Student: The target is S-adenosylmethionine decarboxylase proenzyme from Candidatus Aenigmatarchaeota archaeon, possibly just one domain of it, and the binder is a 66-residue minibinder.
Target sequence: MGKLRNIQIIAEFYGCDPGLISRSDTVKKIINRAIRKSKLTKIRSHYHQFRPSGVTGVVLLAESHITMHSWPEYNYLALDLFSCGDKKKAKIAIEQLTKDFKPLRLKKQIVIRGL
Starting binder sequence: SAARAFRRGTRALFDLEDGKLSAEEAVRRVKQALREAGDEKKKDFEEEVFPGFPRFAEFERLYRAS

Backbone model:
Amino acid sequence: MGKLRNIQIIAEFYGCDPGLISRSDTVKKIINRAIRKSKLTKIRSHYHQFRPSGVTGVVLLAESHITMHSWPEYNYLALDLFSCGDKKKAKIAIEQLTKDFKPLRLKKQIVIRGL
Amino acid sequence: SAARAFRRGTRALFDLEDGKLSAEEAVRRVKQALREAGDEKKKDFEEEVFPGFPRFAEFERLYRAS
């Protein structure tokens, strides 16, 4: 009965403070905190710093991944969290990211993936 | 900064959506924010933000008329 089920959370962080989403070191710290608080297991990550500002990041997790792009000039951060069936950890991660990125509005969709 | 002014425009749209502002006040705040953000950001806001924002027909009418 649907044994291969993954969820993908597609999150739109609108109206972020540009100072929180401009620099790769700031974004990396925030995402690492969310990973620790949610008890997800990080394998490794890579963040690219755009000029004059903005970040693309990918994080490989033991059973999932996080990807993000930020456009500080539009106060916007797009984030995907793919989770292999662990809804609780994904929810905690998104809650922590919301606390730390301080968007004016969060919109999210949950997409069911798999057979 | 231009990014912070842009953010004030975005806040006005969310306040309109939440019922905290009239369409007239939201237009006024967005116009002021975009003046402070500059012409490039104004164009970007109109082309990238408005199409993805829930439609408010009175806001759009007043915004384009002013």
All the structures and binding outcomes discussed here are computational predictions; none has been measured in a laboratory. The first variant carries R7T. In the reference, binder R7 sits in helix 1. Its side chain hydrogen-bonds to the backbone of target G15 and K102 and lies against G15, C16, D17, N75 and L104, while its own backbone bonds to N75. What does threonine do there?

Tutor: The variant ranks far worse, so the reference stays as it is. The model no longer settles on a reliable bound arrangement, which leaves no new contacts to read. A likely reason is size and charge: threonine is short and neutral, and probably cannot replace arginine's long reach and several hydrogen bonds.

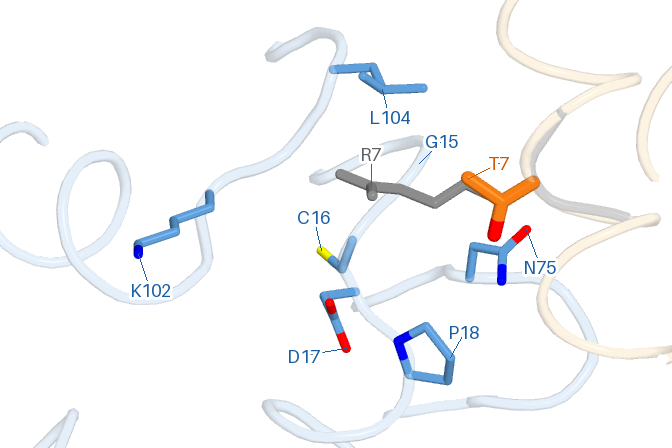
R7T laid onto the earlier design's pose, with the old side chain in gray, the new one in orange and target residues including G15, D17, N75 and K102 in blue. Throughout, dashed lines are the polar contacts of just the one model drawn; the text counts only contacts that most of the models share.

Student: Next is F14L, further along helix 1. F14 rests on target Y14, L104 and R105. Is leucine a fair substitute?

Tutor: The calculation disfavors it, though less severely than R7T, and the reference is kept. The bound pose becomes uncertain here too. Leucine is still oily, but it is smaller and has no aromatic ring, so it probably covers Y14 and its neighbors less well.

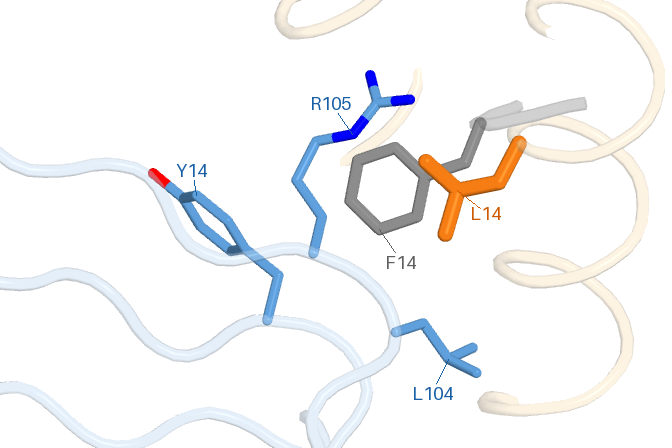
F14L beside target residues Y14, L104 and R105.

Student: R11 lies between those two positions on helix 1, and its side chain packs against target L104. What about R11D?

Tutor: That mutation is predicted to diminish binding greatly, and it is not carried forward. No trustworthy pose remains to compare. Arginine has a long, partly greasy chain that can lie along a leucine; aspartate is short and negatively charged, which probably makes it a poor neighbor for L104.

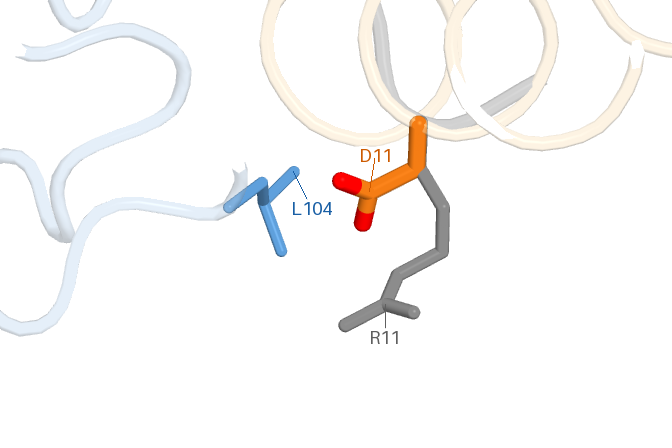
R11D laid onto the earlier design's pose, near target L104.

Student: Back to R7, with the same contacts to G15, C16, D17, N75, K102 and L104. This variant has R7P.

Tutor: It ranks far worse, and the reference does not change. Again the model cannot place the binder with confidence. Proline brings no charge, and it tends to disrupt helices, so it may disturb helix 1 as well as remove arginine's side-chain bonds.

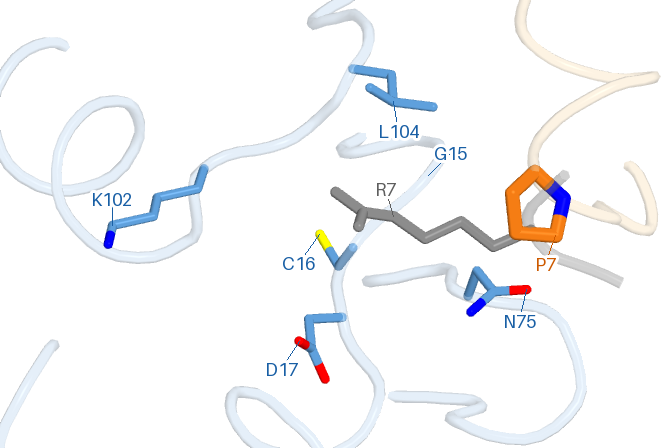
R7P near target residues G15, C16, D17, N75, K102 and L104.

Student: Now three mutations on helix 1 together: R7L, F14M and E17N. R7 and F14 have the contacts we described, and E17 forms a salt bridge with target R105.

Tutor: The calculation strongly disfavors the set, and none of it is kept. The binding pose is lost, so the blame cannot be divided among the three. One plausible contribution is lost charge: leucine cannot make arginine's polar contacts, and neutral asparagine cannot form a salt bridge with R105.

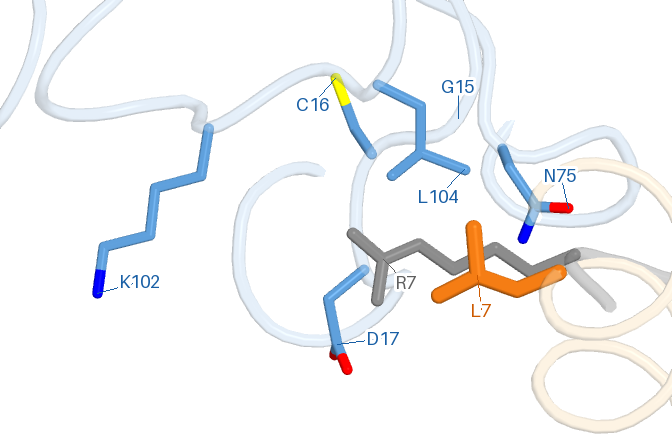
R7L near target residues G15, C16, D17, N75, K102 and L104.

Student: The next variant combines R4N, R7Q, E17D and K41R. R4 pairs with target D17 and touches P18, R7 and E17 are as before, and K41, on helix 3, lies against E73.

Tutor: Far worse again, so all four are dropped. No dependable contacts come out of the model. R4N and R7Q each remove a positive charge near D17, which may matter, but E17D and K41R keep their charges, and the test does not separate the four.

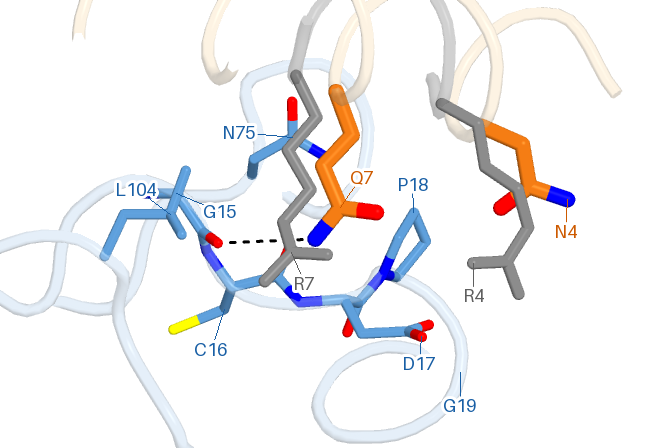
R7Q and R4N near target residues including G15, D17, P18, N75 and L104.

Student: What of F6Y, R7N, F14Y and D18N? F6 sits on target Y74, D18 makes a salt bridge with R105, and R7 and F14 keep their earlier roles.

Tutor: This group is predicted to weaken binding severely, and the reference stands. The pose is unreliable once more. Both tyrosines stay aromatic while R7N and D18N each give up a charge, so lost charge is a reasonable suspect, though not an isolated one.

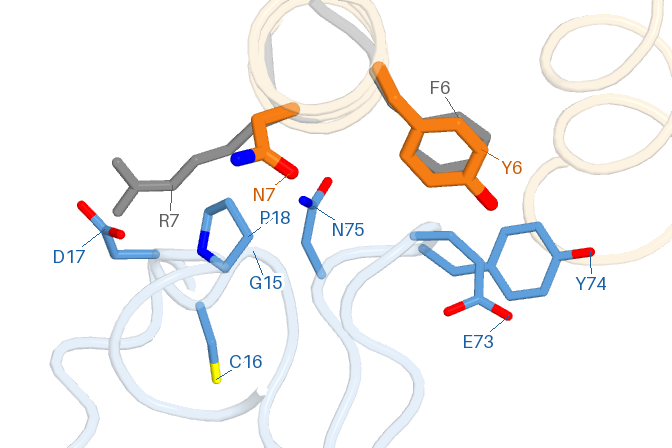
R7N and F6Y laid onto the earlier design's pose, near target residues including D17, P18, Y74 and N75.

Student: Then T10W, E48A and P51S. T10, on helix 1, only grazes target G15 and N75. E48, on helix 3, and P51, in a loop, have no steady contact with the target.

Tutor: This variant ranks far better and becomes the new reference, with all three mutations carried forward. W10 now packs on Y14, G15 and N75, and its side chain hydrogen-bonds to the backbone of Y74. K41 also reaches Y74, while positions 48 and 51 still touch nothing. The large aromatic tryptophan probably supplies much of the new contact, but the three changes were never separated.

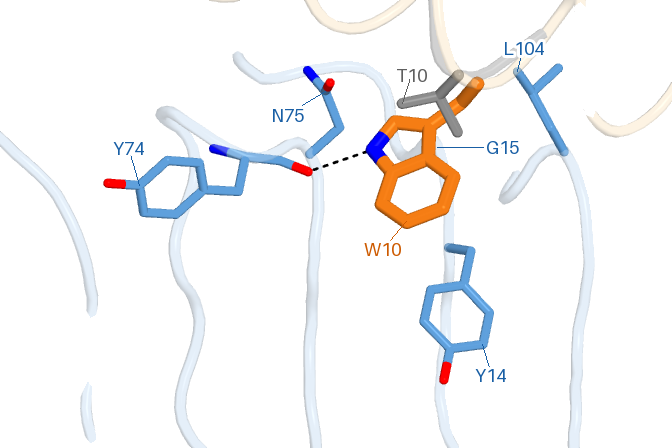
T10W near target residues Y14, G15, Y74, N75 and L104.

Student: On that new reference, the next set is R4K, F6H, F14M and E17D. R4 still pairs with D17 and touches P18, F6 covers Y74, F14 covers Y14, L104 and R105, and E17 pairs with R105.

Tutor: It ranks far worse, and nothing is retained. The modelled complex loses its definition. Since R4K and E17D preserve charge, the loss of two phenylalanines from the oily part of the interface may weigh more, but that is only an inference from a group of four.

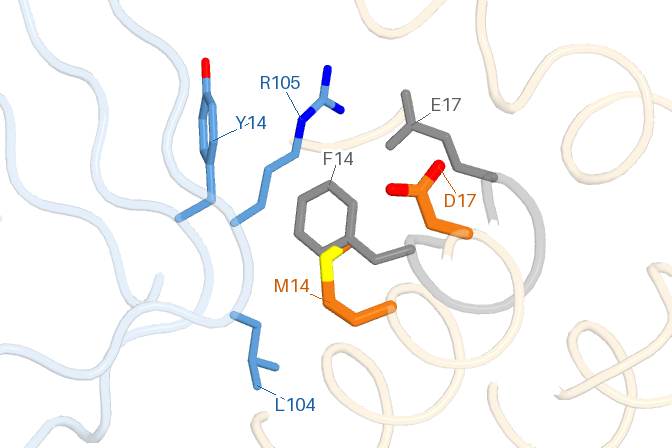
F14M and E17D near target residues Y14, L104 and R105.

Student: How about R7L, R11F and D18N? R7 still bonds to the backbone of G15, though no longer to K102, R11 lies on L104, and D18 pairs with R105.

Tutor: The calculation disfavors this trio strongly, and the reference is unchanged. No steady pose survives. All three mutations remove a charge, and the polar contacts of R7 and D18 go with them, which is the likeliest common thread. What phenylalanine does by itself at position 11 remains unknown.

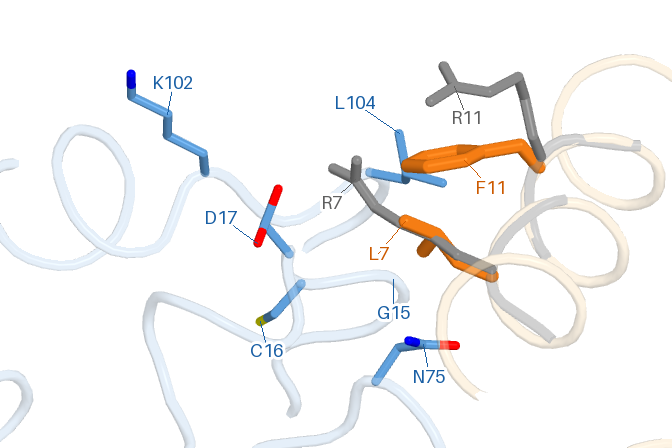
R7L and R11F laid onto the earlier design's pose, near target residues including G15, D17, N75 and L104.

Student: Now D15A, K41R, E46Y and F53R. K41 lies on target E73 and Y74, and F53, in a loop, rests on Y14. D15, on helix 1, and E46, on helix 3, have no steady target contact.

Tutor: The set ranks better, by a plain rather than a large step, and all four mutations join the reference. Oddly, none of the new residues holds a steady contact, and D44 lets go of Y74. Elsewhere, W10 gains a hydrogen bond to N75, E17 adds a salt bridge with K107, and K42 settles on Y74. Those extra polar contacts may account for the gain, but no single mutation can claim it.

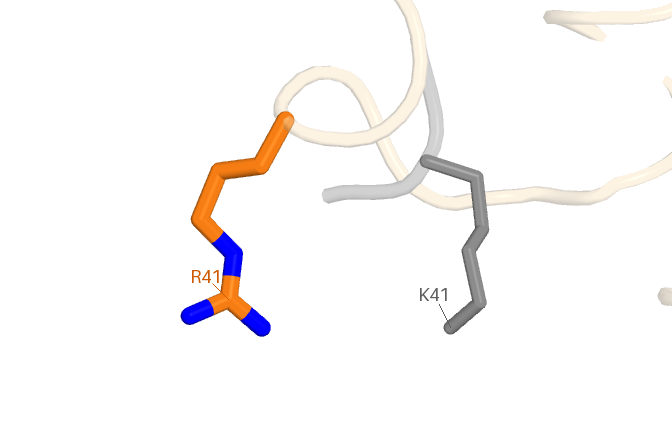
K41R, with the old binder laid onto the new pose and no target residue close enough to be drawn.

Student: Next come W10A, E17A, K42F and F45K. W10 packs on Y14, G15 and N75 and bonds to N75 and the backbone of Y74. E17 pairs with R105 and K107, K42 touches E73 and Y74, and F45 touches Y74 and Y76.

Tutor: Binding is predicted to diminish greatly, so the reference keeps its own residues. The model finds no convincing pose. Alanine is too small to replace tryptophan's broad contact or glutamate's charge, which fits the result, although the two helix 3 mutations could also contribute.

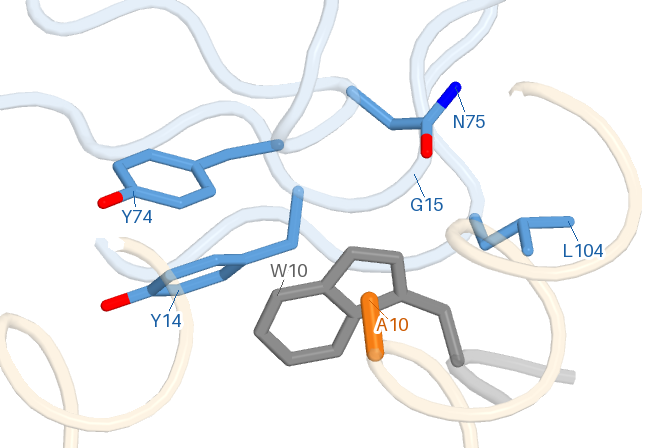
W10A near target residues Y14, G15, Y74, N75 and L104.

Student: And F14W with K42Y and F45N? F14 still covers Y14, L104 and R105, and the two helix 3 residues have the contacts you just heard.

Tutor: That variant is also far down the ranking and is set aside. Its placement on the target is uncertain. Tryptophan is aromatic but bulkier than phenylalanine, so it may not fit the same space; equally, F45N removes an aromatic residue from beside Y74 and Y76. The test cannot choose between them.

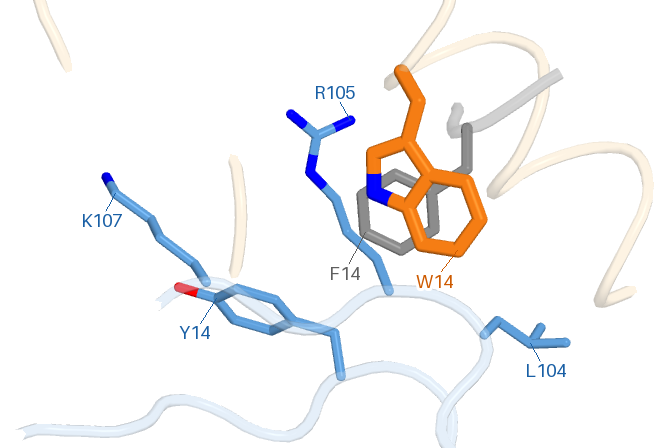
F14W near target residues Y14, L104, R105 and K107.

Student: A single mutation now: A3E. A3, near the start of helix 1, packs on target P18, and its backbone bonds to N75.

Tutor: It ranks far worse, and alanine stays. This time the pose can be read, and the binder has shifted. E3 only brushes P18 and N75, R4 loses both D17 and P18, and F6 moves from Y74 to N75. R41 does gain hydrogen bonds to N75 and the backbone of E73, but they evidently do not compensate. Glutamate is probably too large for a spot where alanine sits close.

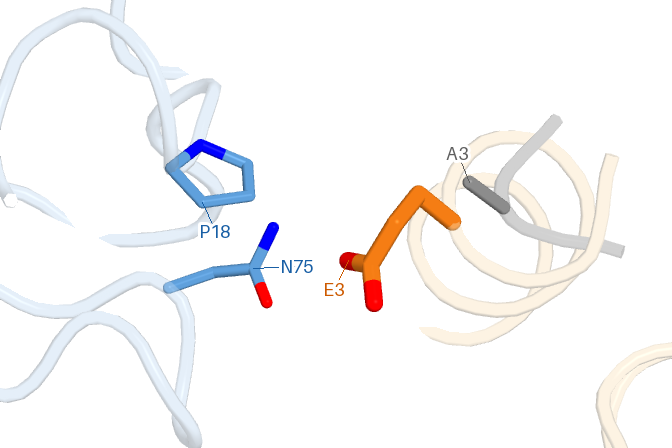
A3E, with the old binder laid onto the new pose, near target residues P18 and N75.

Student: A2 is right next door but has no steady target contact. What does A2S do?

Tutor: Almost nothing: it ranks about level with the reference, which is left as it was. S2 does not touch the target either, so a small change from one little side chain to another would be expected to pass unnoticed.

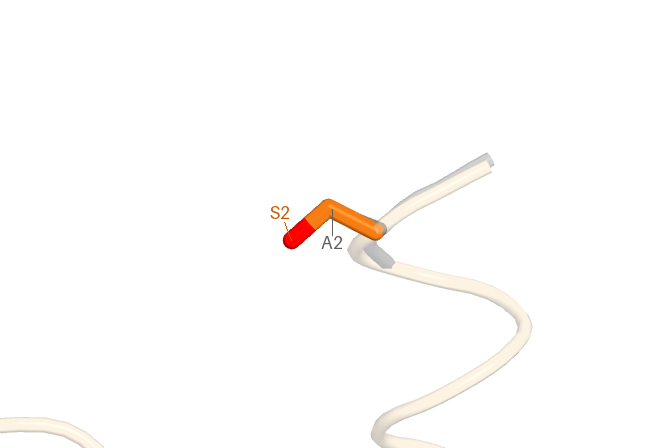
A2S, with no target residue close enough to be drawn.

Student: A37S is a similar swap, in helix 2. A37 also lacks a steady target contact.

Tutor: This one is favored by the calculation and becomes the new reference, with S37 carried forward. The contacts do not explain why. S37 touches nothing on the target, and E17 even loses its salt bridge with K107, keeping the one with R105.

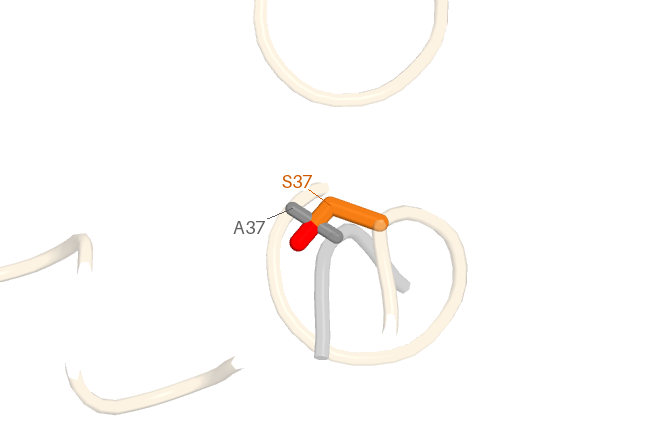
A37S, with no target residue close enough to be drawn.

Student: On that reference, take A3S, R7L, K42M and R53A. A3 and R7 have their familiar contacts, including R7's bond to the backbone of K102. K42 bonds to the backbone of E73 and packs on Y74, and R53 sits near K107, like charge facing like.

Tutor: The set ranks far worse, and none of it is kept. S3 keeps its backbone bond to N75 but packs on E73 instead of P18. L7 touches only G15 and N75, M42 still covers Y74, and A53 touches nothing. The likeliest loss is R7's group of polar contacts, which leucine cannot make. Removing the R53 repulsion does not rescue the group.

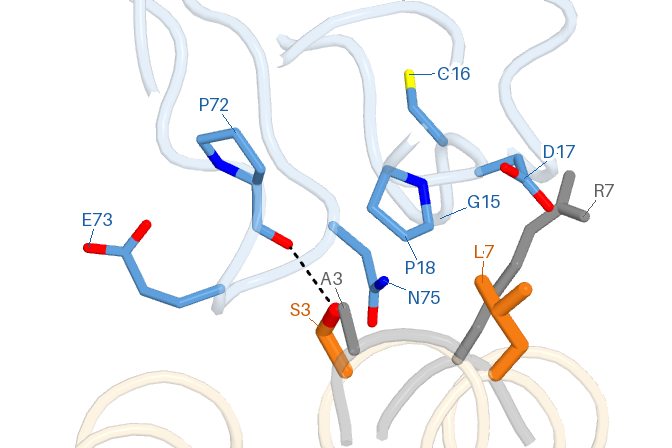
R7L and A3S near target residues including G15, D17, P18, E73 and N75.

Student: Then A3G, R4T, R7K and V49I. R4 pairs with D17 and touches P18, and V49, on helix 3, packs on Y14. A3 and R7 are as before, and lysine at least keeps the charge at position 7.

Tutor: Even so, the variant is strongly disfavored and the reference holds. K7 forms a salt bridge with D17 and keeps the backbone bond to N75, but loses the side-chain bonds to G15 and K102. G3 no longer packs on P18, T4 hardly meets it, and K42 loses its bond to E73. I49 adds K107 to its contact with Y14, and E17 regains K107. Perhaps positive charge alone is not enough at position 7, though four changes arrived together.

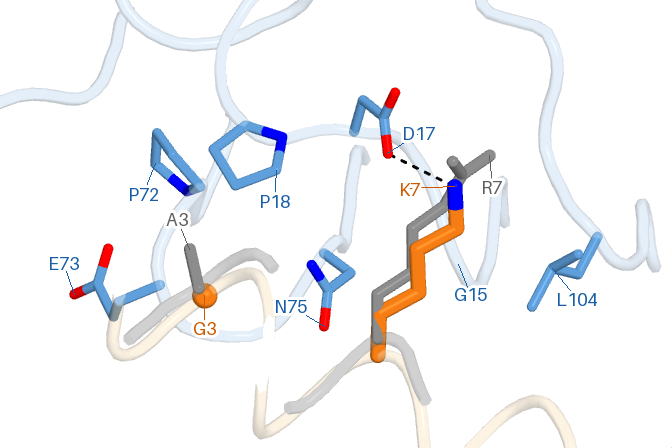
R7K and A3G near target residues including G15, D17, P18, N75 and L104.

Student: What about F6L, alone? F6 packs on target Y74.

Tutor: It ranks worse, though not drastically, so phenylalanine stays. L6 still packs on Y74, which means the contact list alone hides the difference. Losing the aromatic ring beside a tyrosine is a plausible cause.

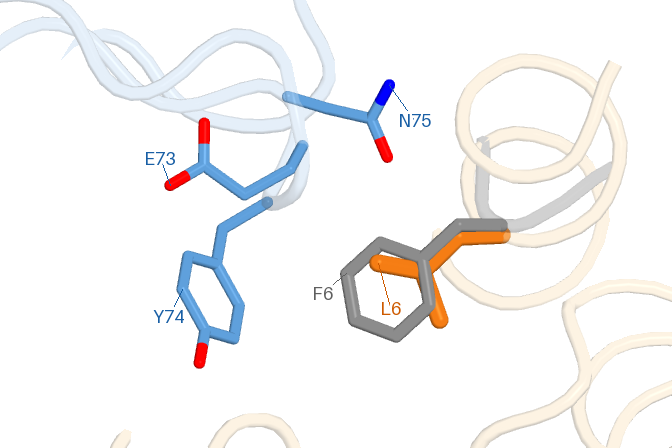
F6L near target residues E73, Y74 and N75.

Student: So which design finishes on top?

Tutor: The reference that took in A37S. It ranks far better than the starting design and carries T10W, D15A, A37S, K41R, E46Y, E48A, P51S and F53R.
Final binder sequence: SAARAFRRGWRALFALEDGKLSAEEAVRRVKQALRESGDERKKDFYEAVFSGRPRFAEFERLYRAS

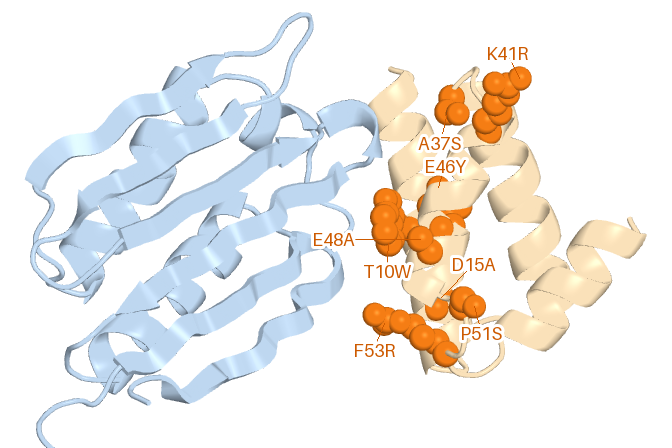
The whole final complex, with the target in pale blue, the binder in pale orange and the side chains that differ from the start shown as orange spheres.

Student: What does this target want from a binder, then?

Tutor: The predictions favor a helix 1 that does most of the work. At position 7 they favor arginine, which reaches G15, D17, N75 and K102: threonine and proline each fail alone, and leucine, glutamine, asparagine and lysine all appear in failed groups. Position 11 favors arginine over aspartate beside L104. Position 3 wants something small near P18, since glutamate alone displaces the binder; serine and glycine were tried only in groups.

Phenylalanine is preferred to leucine at positions 6 and 14, facing Y74 and the Y14, L104 and R105 patch. Other replacements there came only in losing groups. A large aromatic at position 10 looks valuable, because tryptophan arrived with a large gain and its removal was part of a large loss, but neither test isolates it.

Charge matching also looks sensible: positive at position 4 for D17, negative at 17 and 18 for R105. That advice is softer, as those positions never changed alone. On helix 3, K42 and F45 cover Y74, and F45 also meets Y76, with the same caution.

What to avoid is clearer: short or helix-breaking residues at 7, a negative charge at 11, and bulk at 3. R53 near K107 is a possible weak spot, still untested by itself. And A37S is a reminder that a mutation away from the interface can shift the prediction for reasons the contacts do not show.